# A nanobody against mouse Tldc2

The target is TLD domain-containing protein 2 (Tldc2) from Mus musculus.

Target sequence: MEDTLSGEEGEEEEEEEPAPAPAPQDPVEPQLTEASQVLGASEIKQLSLHLPPRVTGHPWSLVFCTSRDGFSLRRLYRQMEGHSGPVLLLLRDQDGQMFGAFSSSAIRLSKGFYGTGETFLFSFSPQLKVFKWTGHNSFFVKGDLDSLMMGSGSGQFGLWLDGDLYHGGSYPCATFNNEVLARREQFCIKELEAWVLS

Starting nanobody, numbered sequentially along its chain: EVQLLESGGGEVQPGGSLRLSCAASGFTFDDYAISWYRQAPGKQREWVSTIYSGGSTNYAESVKGRFTISRDNAKNTLYLQMSSLRAEDTAVYYCAADTYDESGTYEDYWGQGTLVTVKP

This is the structural model for those sequences.
């Protein structure tokens, strides 16, 4: 098949054929609109297997990253305007650890916690661990001017990020019964990306 | 009203140096992080560096070791010392701050930019 140039009959010429248009992706493999600076292809594939069915097959669109948009939670909220979610937050800290969260809806300023039990936390160390909703409370996501929190209970947050997207924390919490997501409870962010999966 | 005004751009040879300034007004400068960004022709704007209210700094990998961000809180002025300049550093450079305006709204604010051209 080199079939576009030479007529269609006697030749076995491959058109460029598709090189098998390499075609059809594995049904579970996500399509990203651009390359991630946090996760590689293997990690993306592993994580995609845990996403809720309603996002399966939807491309991942990058709407915010700290290397492009700067280290600002306010800019993250602004770039989220006009999007309803769901959102995947991918982090790499200064120790090289990769972790993050899936949020059932867009990351926004809020007066209290919002979201649904589709929300989860995850880490790679280097094995992927996914921490799904326990059913013990509904403290999924809360967006303040100076901090973003995901998961709570007993005065601690599963994932906490400051307003400059430079410092963060991770503690076990009742919402997800998670482990500490980074190497230590407190971490410094090297890169954060927000992807919309709709 | 929050205002940011960049200056110090110009033409320079590869390997040369420039110092950019950003004069800030209309907010409590000392309390907020302030950053440099740049936009090359035909490209998306990219983050360059941030200095936080406590004085710690962070840099894009492409400029680490060559650029130094600093602030003078007494003069409400942000600086970017650029050295070992390369052709890829050619861009319009902007300063930006996320802060409260006089009405209490928390927004990002941008200057108009200053052009840096590194000529071969």
């Amino acid at each position: 098949m080199e079939d576009t140039l030479s007529g269609e009959e006697g030749e076995e010429e491959e058109e460029e054929e598709p090189a098998p248009a390499p075609a059809p992706q594995d049904p579970v493999e996500p399509q990203l609109t651009e390359a991630s600076q946090v996760l590689g292809a293997s990690e993306i594939k592993q994580l995609s297997l845990h996403l809720p069915p309603r996002v399966t097959g939807h491309p991942w669109s990058l709407v915010f990253c700290t290397s492009r948009d700067g280290f600002s939670l306010r800019r993250l909220y602004r770039q989220m305007e006009g999007h309803s979610g769901p959102v995947l937050l991918l982090l790499r800290d200064q120790d090289g650890q990769m972790f993050g969260a899936f949020s059932s809806s867009a990351i926004r300023l809020s007066k209290g916690f919002y979201g649904t039990g589709e929300t989860f936390l995850f880490s790679f160390s280097p094995q992927l661990k996914v921490f799904k909703w326990t059913g013990h409370n509904s403290f999924f996501v809360k967006g303040d001017l100076d901090s973003l929190m995901m998961g709570s209970g007993s005065g601690q947050f599963g994932l906490w990020l400051d307003g400059d997207l430079y410092h963060g924390g991770s503690y076990p919490c009742a919402t997800f019964n998670n482990e500490v997501l980074a190497r230590r409870e407190q971490f410094c962010i090297k890169e954060l990306e927000a992807w919309v999966l709709s | 009203e929050v205002q940011l005004l960049e200056s110090g751009g110009g033409e320079v040879q590869p390997g040369g140096s420039l110092r950019l300034s950003c004069a800030a007004s209309g907010f409590t400068f000392d309390d907020y992080a302030i950053s440099w960004y740049r936009q090359a022709p035909g490209k998306q704007r990219e983050w360059v560096s941030t200095i936080y209210s406590g004085g710690s700094t962070n840099y894009a990998e492409s400029v680490k070791g060559r650029f130094t961000i600093s602030r003078d809180n007494a003069k409400n002025t942000l600086y970017l010392q650029m050295s070992s300049l390369r052709a890829e550093d050619t861009a319009v450079y902007y300063c930006a701050a996320d802060t409260y305006d006089e009405s209490g709204t928390y927004e990002d604010y941008w200057g108009q930019g200053t052009l840096v051209t590194v000529k071969p």

Every structure and binding effect described here is a computational prediction, not a laboratory measurement.

## The binder's CDR3 and CDR2 loops

Could Y106W, in CDR3, give the binder a tighter predicted hold on the target? No, it fares as poorly as the starting design. Tryptophan offers a broader ring than tyrosine, but neither version settles into a reliable position on the target, so there are no contacts to compare. The starting design remains the current lead.

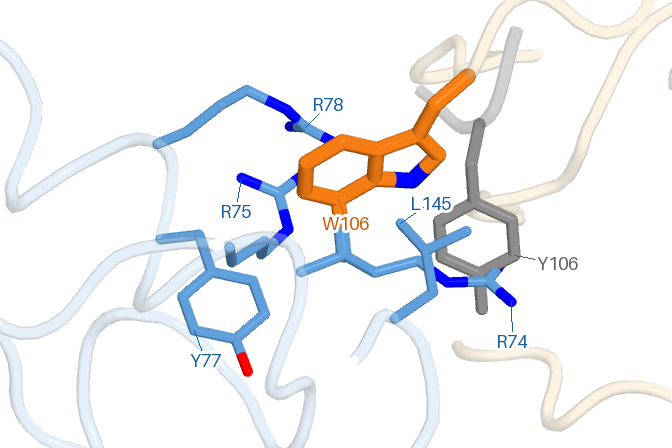
Y106W, with the old side chain in gray, the new one in orange, and target residues Arg74, Arg75, Tyr77, Arg78 and Leu145 in blue. These views use one predicted model apiece and draw its polar contacts as dashes; some don't hold up in repeat predictions, and the text doesn't count them.

Does T105E tend to improve or spoil modelled binding? It seems to do neither. The mutation adds a negative charge to CDR3, but the binder's placement stays uncertain, and the candidate is dropped.

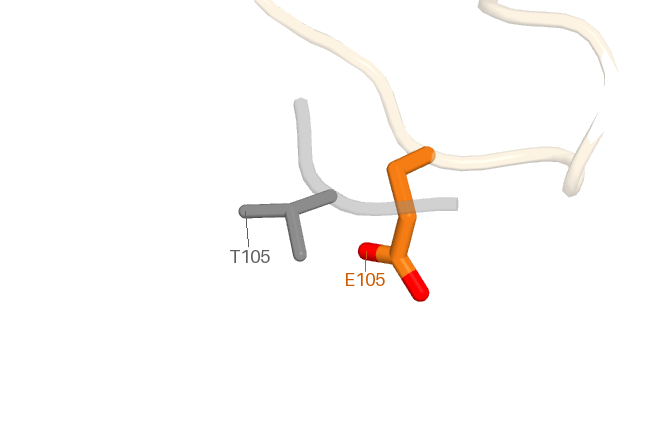
T105E, with no target residue near enough to draw.

Do Y52R and Y106Q together make the nanobody bind better in the model? No, predicted binding stays just as poor. Trading aromatic rings in CDR2 and CDR3 for a charged arginine and a polar glutamine still yields no trustworthy complex, so both tyrosines stay.

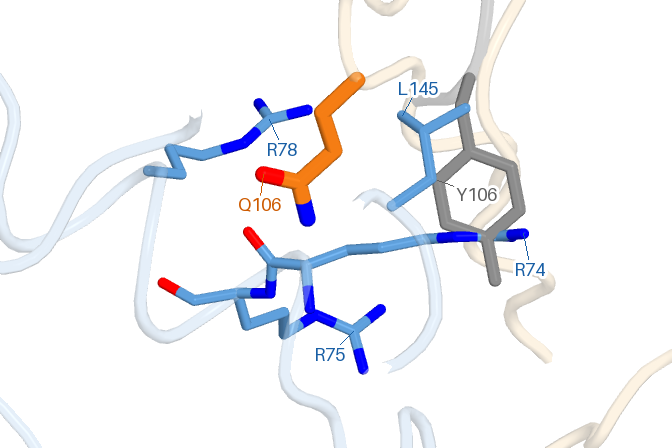
Y106Q with target residues Arg74, Arg75, Arg78 and Leu145.

## Position 33 in CDR1

Should A33E go into an affinity-maturation round? Yes, it is predicted to boost binding greatly. With Ala33 the binder has no dependable placement, whereas with Glu33 it docks, and the new side chain forms a hydrogen bond to Ser72 in a target loop.

Alanine's methyl group cannot make that bond, while glutamate has both reach and acceptor oxygens. Its negative charge may also suit a site next to the target's arginine-rich helix, although that is an inference. This candidate becomes the current lead.

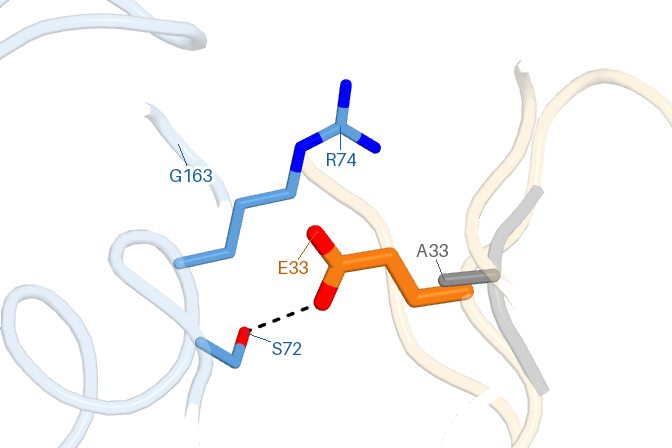
A33E, with the old binder laid onto the new pose, beside target residues Ser72, Arg74 and Gly163.

## CDR3 and the target helix around Arg78

Does the candidate with E102S, Y106W and E107T show enhanced predicted affinity over the current lead? No, the two are comparable, and the lead stays. The binder's Tyr106 rests only against target Arg78, whereas Trp106 spreads across target Arg74, Tyr77, Arg78, Glu81, Leu109 and Leu145. Position 102 makes no lasting contact either way, and the new Thr107 merely grazes target Arg78.

The binder's Asp108 also gains salt bridges to target Arg75 and Arg78. However, binder Tyr37 loses its hydrogen bond and packing with target Arg75, and binder Tyr100 leaves target Arg74. The gains and losses may cancel.

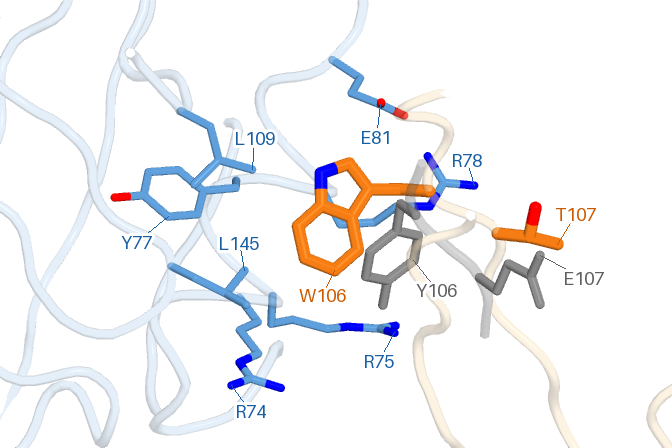
Y106W and E107T with target residues Arg74, Arg75, Tyr77, Arg78, Glu81, Leu109 and Leu145.

Could D30S with Y106W tighten the modelled hold? No, the predicted hold stays similar, and the pair is set aside. Position 30, in CDR1, has no stable contact before or after. The binder's Trp106 covers the same broad patch and adds a backbone hydrogen bond to target Glu81, and the salt bridges from binder Asp108 appear again.

In the framework, Trp47 gains packing against target Asp69 but loses a backbone hydrogen bond with target Ser67, while Tyr37 again lets go of target Arg75.

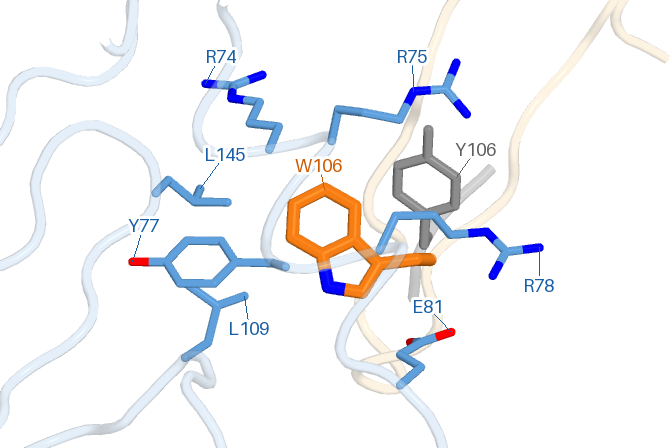
Y106W among target residues Arg74, Arg75, Tyr77, Arg78, Glu81, Leu109 and Leu145.

Is Y106F alone expected to make the nanobody bind better? No, computed binding stays about the same, so the current lead keeps its tyrosine. Without the hydroxyl, the ring reaches beyond target Arg78 to Arg74, Tyr77, Leu109 and Leu145, and the residue makes a backbone hydrogen bond to target Glu81.

Binder Asp108 gains its salt bridges here too, while binder Tyr37 and Tyr100 lose packing against target Arg75 and Arg74, respectively. Wider contact at one position need not improve the whole interface.

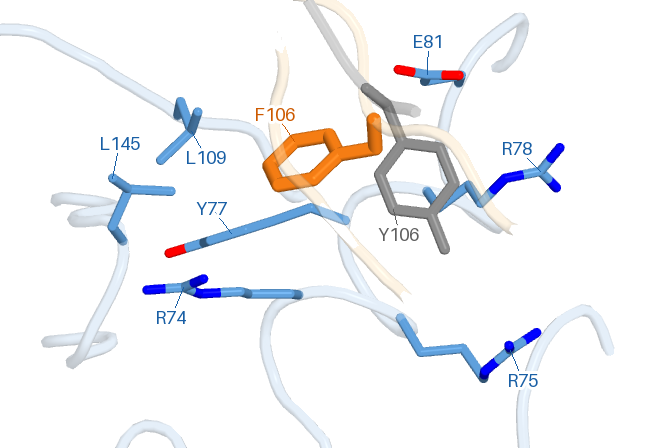
Y106F with target residues Arg74, Arg75, Tyr77, Arg78, Glu81, Leu109 and Leu145.

Should S35H, T99E and Y106W go forward together for affinity maturation? The set is optional, since predicted binding seems unaffected, and the current lead is kept. In CDR1, His35 lies against target Arg75, where serine has no lasting contact. In CDR3, Glu99 gives up threonine's faint touch on target Arg74, and Trp106 takes its broad patch, including the bond to target Glu81.

Elsewhere, binder Glu61 forms a salt bridge with target Lys190, and binder Glu33 leans on target Arg74 but nears the like-charged target Asp146. The binder's Tyr37 and Tyr100 both lose packing. These opposing effects cannot be separated here.

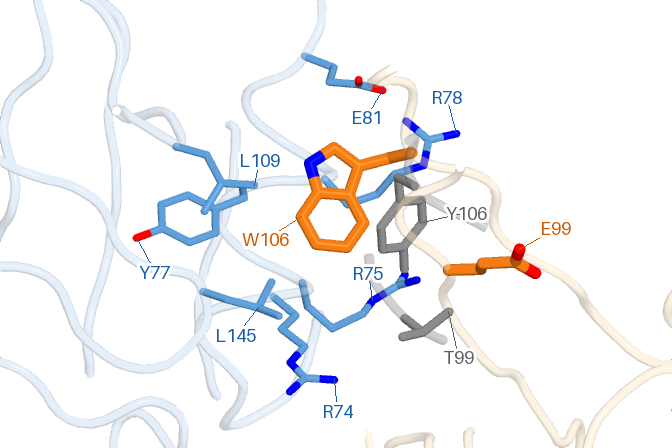
Y106W and T99E with target residues Arg74, Arg75, Tyr77, Arg78, Glu81, Leu109 and Leu145.

Does combining S35H, T105K and Y106W enhance computed affinity? No, it is comparable, and nothing is carried forward. Binder His35 again meets target Arg75, while Lys105, like the threonine it replaces, finds no steady partner. Binder Trp106 covers target Arg74, Tyr77, Arg78 and Glu81 but misses the leucines.

Target Arg74 gains a backbone hydrogen bond from binder Asp31 and packing from binder Glu33, while losing binder Tyr100. Binder Asp108 pairs with target Arg75. The contacts do not explain why these additions bring no benefit.

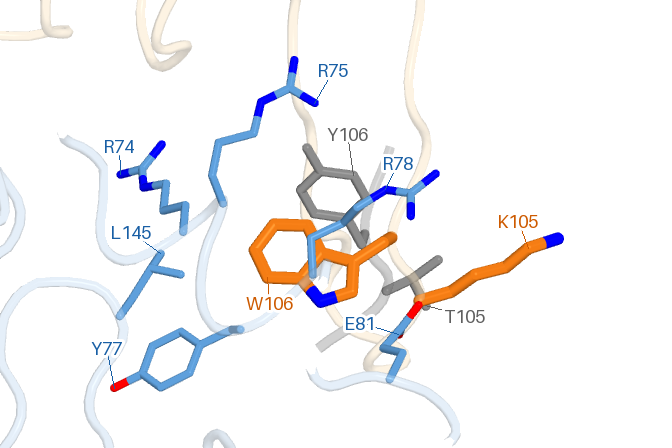
Y106W and T105K with target residues Arg74, Arg75, Tyr77, Arg78, Glu81 and Leu145.

Does the candidate pairing A97V with Y106W show higher predicted affinity than the current lead? Yes, modelled affinity is enhanced, and both mutations join A33E in the new lead. Binder Trp106 extends from target Arg78 over the full patch and makes the backbone hydrogen bond to target Glu81, while binder Asp108 bridges to target Arg75 and Arg78. Binder Tyr37 releases target Arg75, and binder Trp47 loses its bond with target Ser67.

Much the same contacts appear in candidates that gain nothing, and position 97 has no stable target contact as alanine or valine. Valine might brace the base of CDR3 so that the large ring can help, but it is never tested alone, so the credit belongs to the pair.

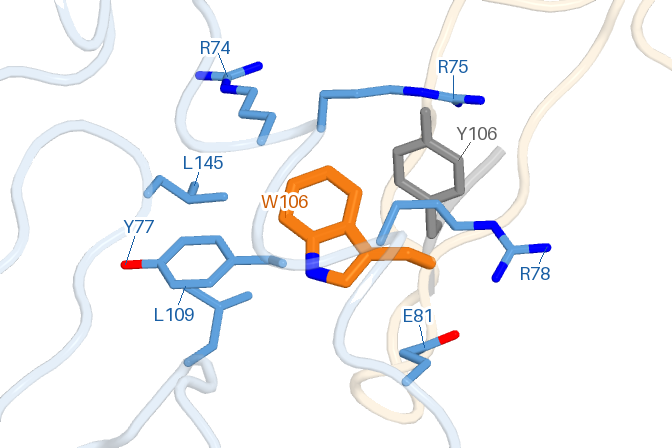
Y106W beside target residues Arg74, Arg75, Tyr77, Arg78, Glu81, Leu109 and Leu145.

## Along CDR3, from position 98 to 104

Could D98W give the binder a tighter predicted hold? No, the modelled hold is looser, and the mutation is rejected. Binder Asp98 lies against target Arg75 and Arg78 and forms a salt bridge with the former. Tryptophan contacts target Arg74 and Arg75 but offers no countercharge.

The binder's Arg45 also comes close to the like-charged target Arg75, and binder Trp106 loses its bond to target Glu81. A new hydrogen bond from binder Tyr52 to the backbone of target Asp164 apparently does not compensate. The bulky ring may be disturbing the surrounding fit.

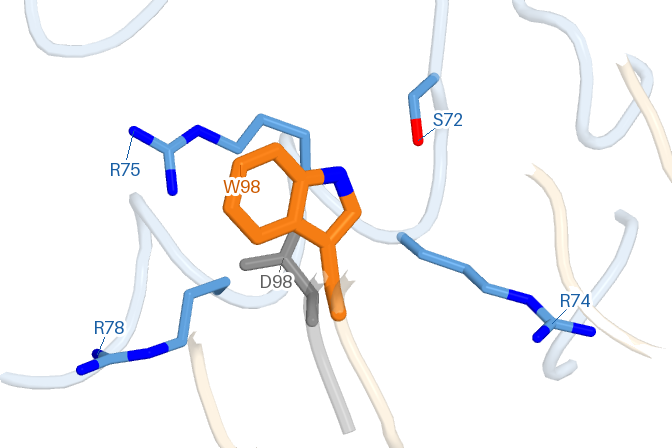
D98W with target residues Ser72, Arg74, Arg75 and Arg78.

Does T99E on its own tend to improve or spoil predicted binding? It tends to improve it slightly, and this candidate becomes the current lead. Neither threonine nor glutamate touches the target consistently here, so direct contacts give no explanation. Longer-range attraction to the target's arginines is plausible, though the same mutation brings no net gain in the earlier combination with S35H and Y106W.

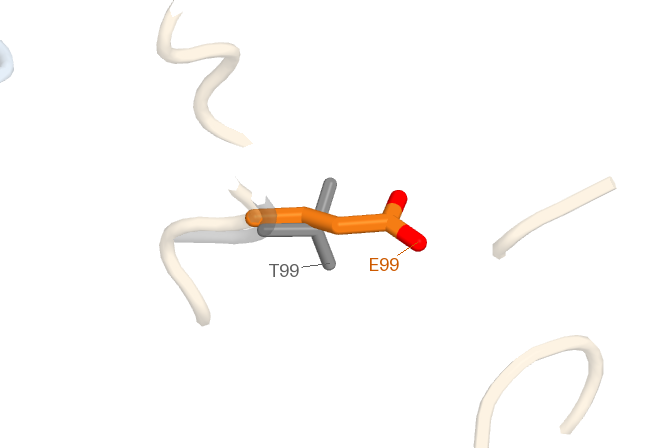
T99E, with no target residue close enough to be shown.

Does G104R make the nanobody bind better in the model? No, predicted binding stays about the same, and glycine is retained. Arginine could in principle pair with target Glu81, but it only brushes that residue, as glycine does. The binder's Trp110 loses its packing against target Arg75 without evident cost.

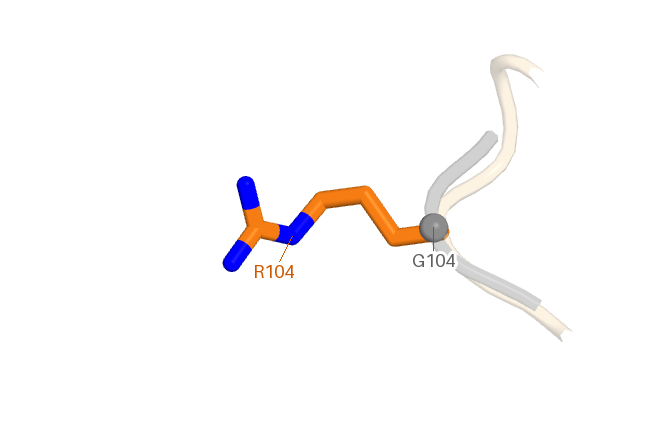
G104R, with no target residue within drawing distance.

Should D98T go into the affinity-maturation round? It is optional, because computed binding seems unaffected, and the current lead keeps aspartate. Threonine gives up the packing and salt bridge with target Arg75 and rests against target Arg78 instead. Binder Trp47 and Trp110 lose packing against target Asp69 and Arg75, respectively.

This salt bridge therefore looks dispensable, which suggests that the trouble with D98W lies more in its bulk than in the missing charge.

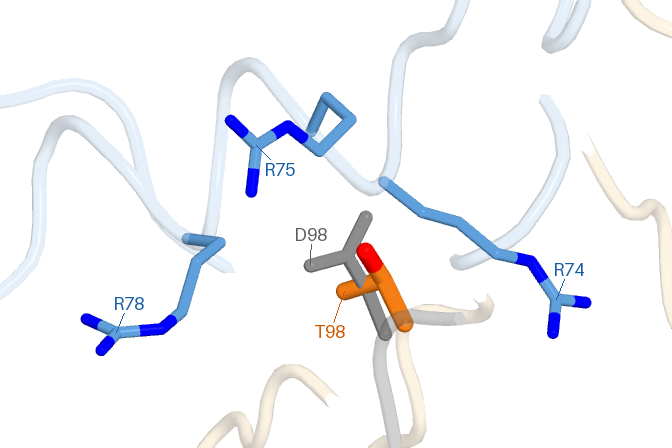
D98T with target residues Arg74, Arg75 and Arg78.

## The whole interface

The best design carries A33E, A97V, T99E and Y106W. It is predicted to bind far better than the starting nanobody, and its interface is modelled with confidence.

Final sequence: EVQLLESGGGEVQPGGSLRLSCAASGFTFDDYEISWYRQAPGKQREWVSTIYSGGSTNYAESVKGRFTISRDNAKNTLYLQMSSLRAEDTAVYYCAVDEYDESGTWEDYWGQGTLVTVKP

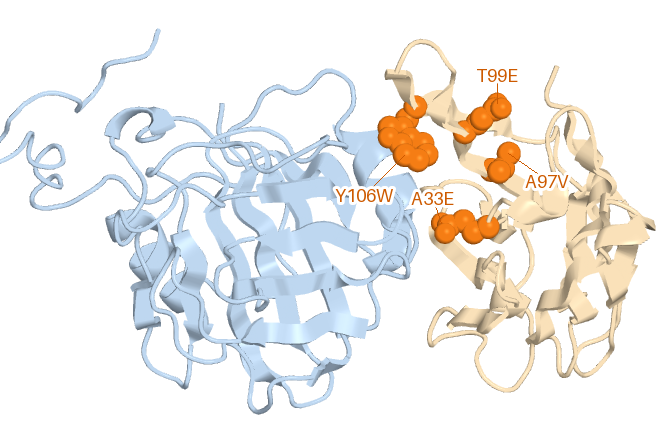
The final complex, with the target in pale blue, the binder in pale orange, and side chains that differ from the start as orange spheres.

The predictions favor a binder that meets this arginine-rich site with acidic and aromatic side chains. The clearest preference is for glutamate at binder position 33, hydrogen-bonded to target Ser72. In CDR3, they favor Trp106 together with Val97, the ring covering the target's helix and neighboring leucines. Binder Asp108 pairs with target Arg75 and Arg78, position 98 suits a small polar residue such as aspartate or threonine, and Glu99 adds a little without direct contact.

Other binder aromatics complete the modelled surface. Tyr37 bonds to target Asp69 and Arg75, Trp47 lies along target residues 68 to 71, Tyr52 meets target Phe71 and Asp164, Tyr100 rests on target Leu109, and Trp110 on target Arg75.

The predictions argue against a bulky tryptophan at binder position 98, and show no benefit in the candidates with positive charge at 104 or 105. They also caution against judging a mutation by its new contacts alone, since gains around position 106 repeatedly come with losses elsewhere.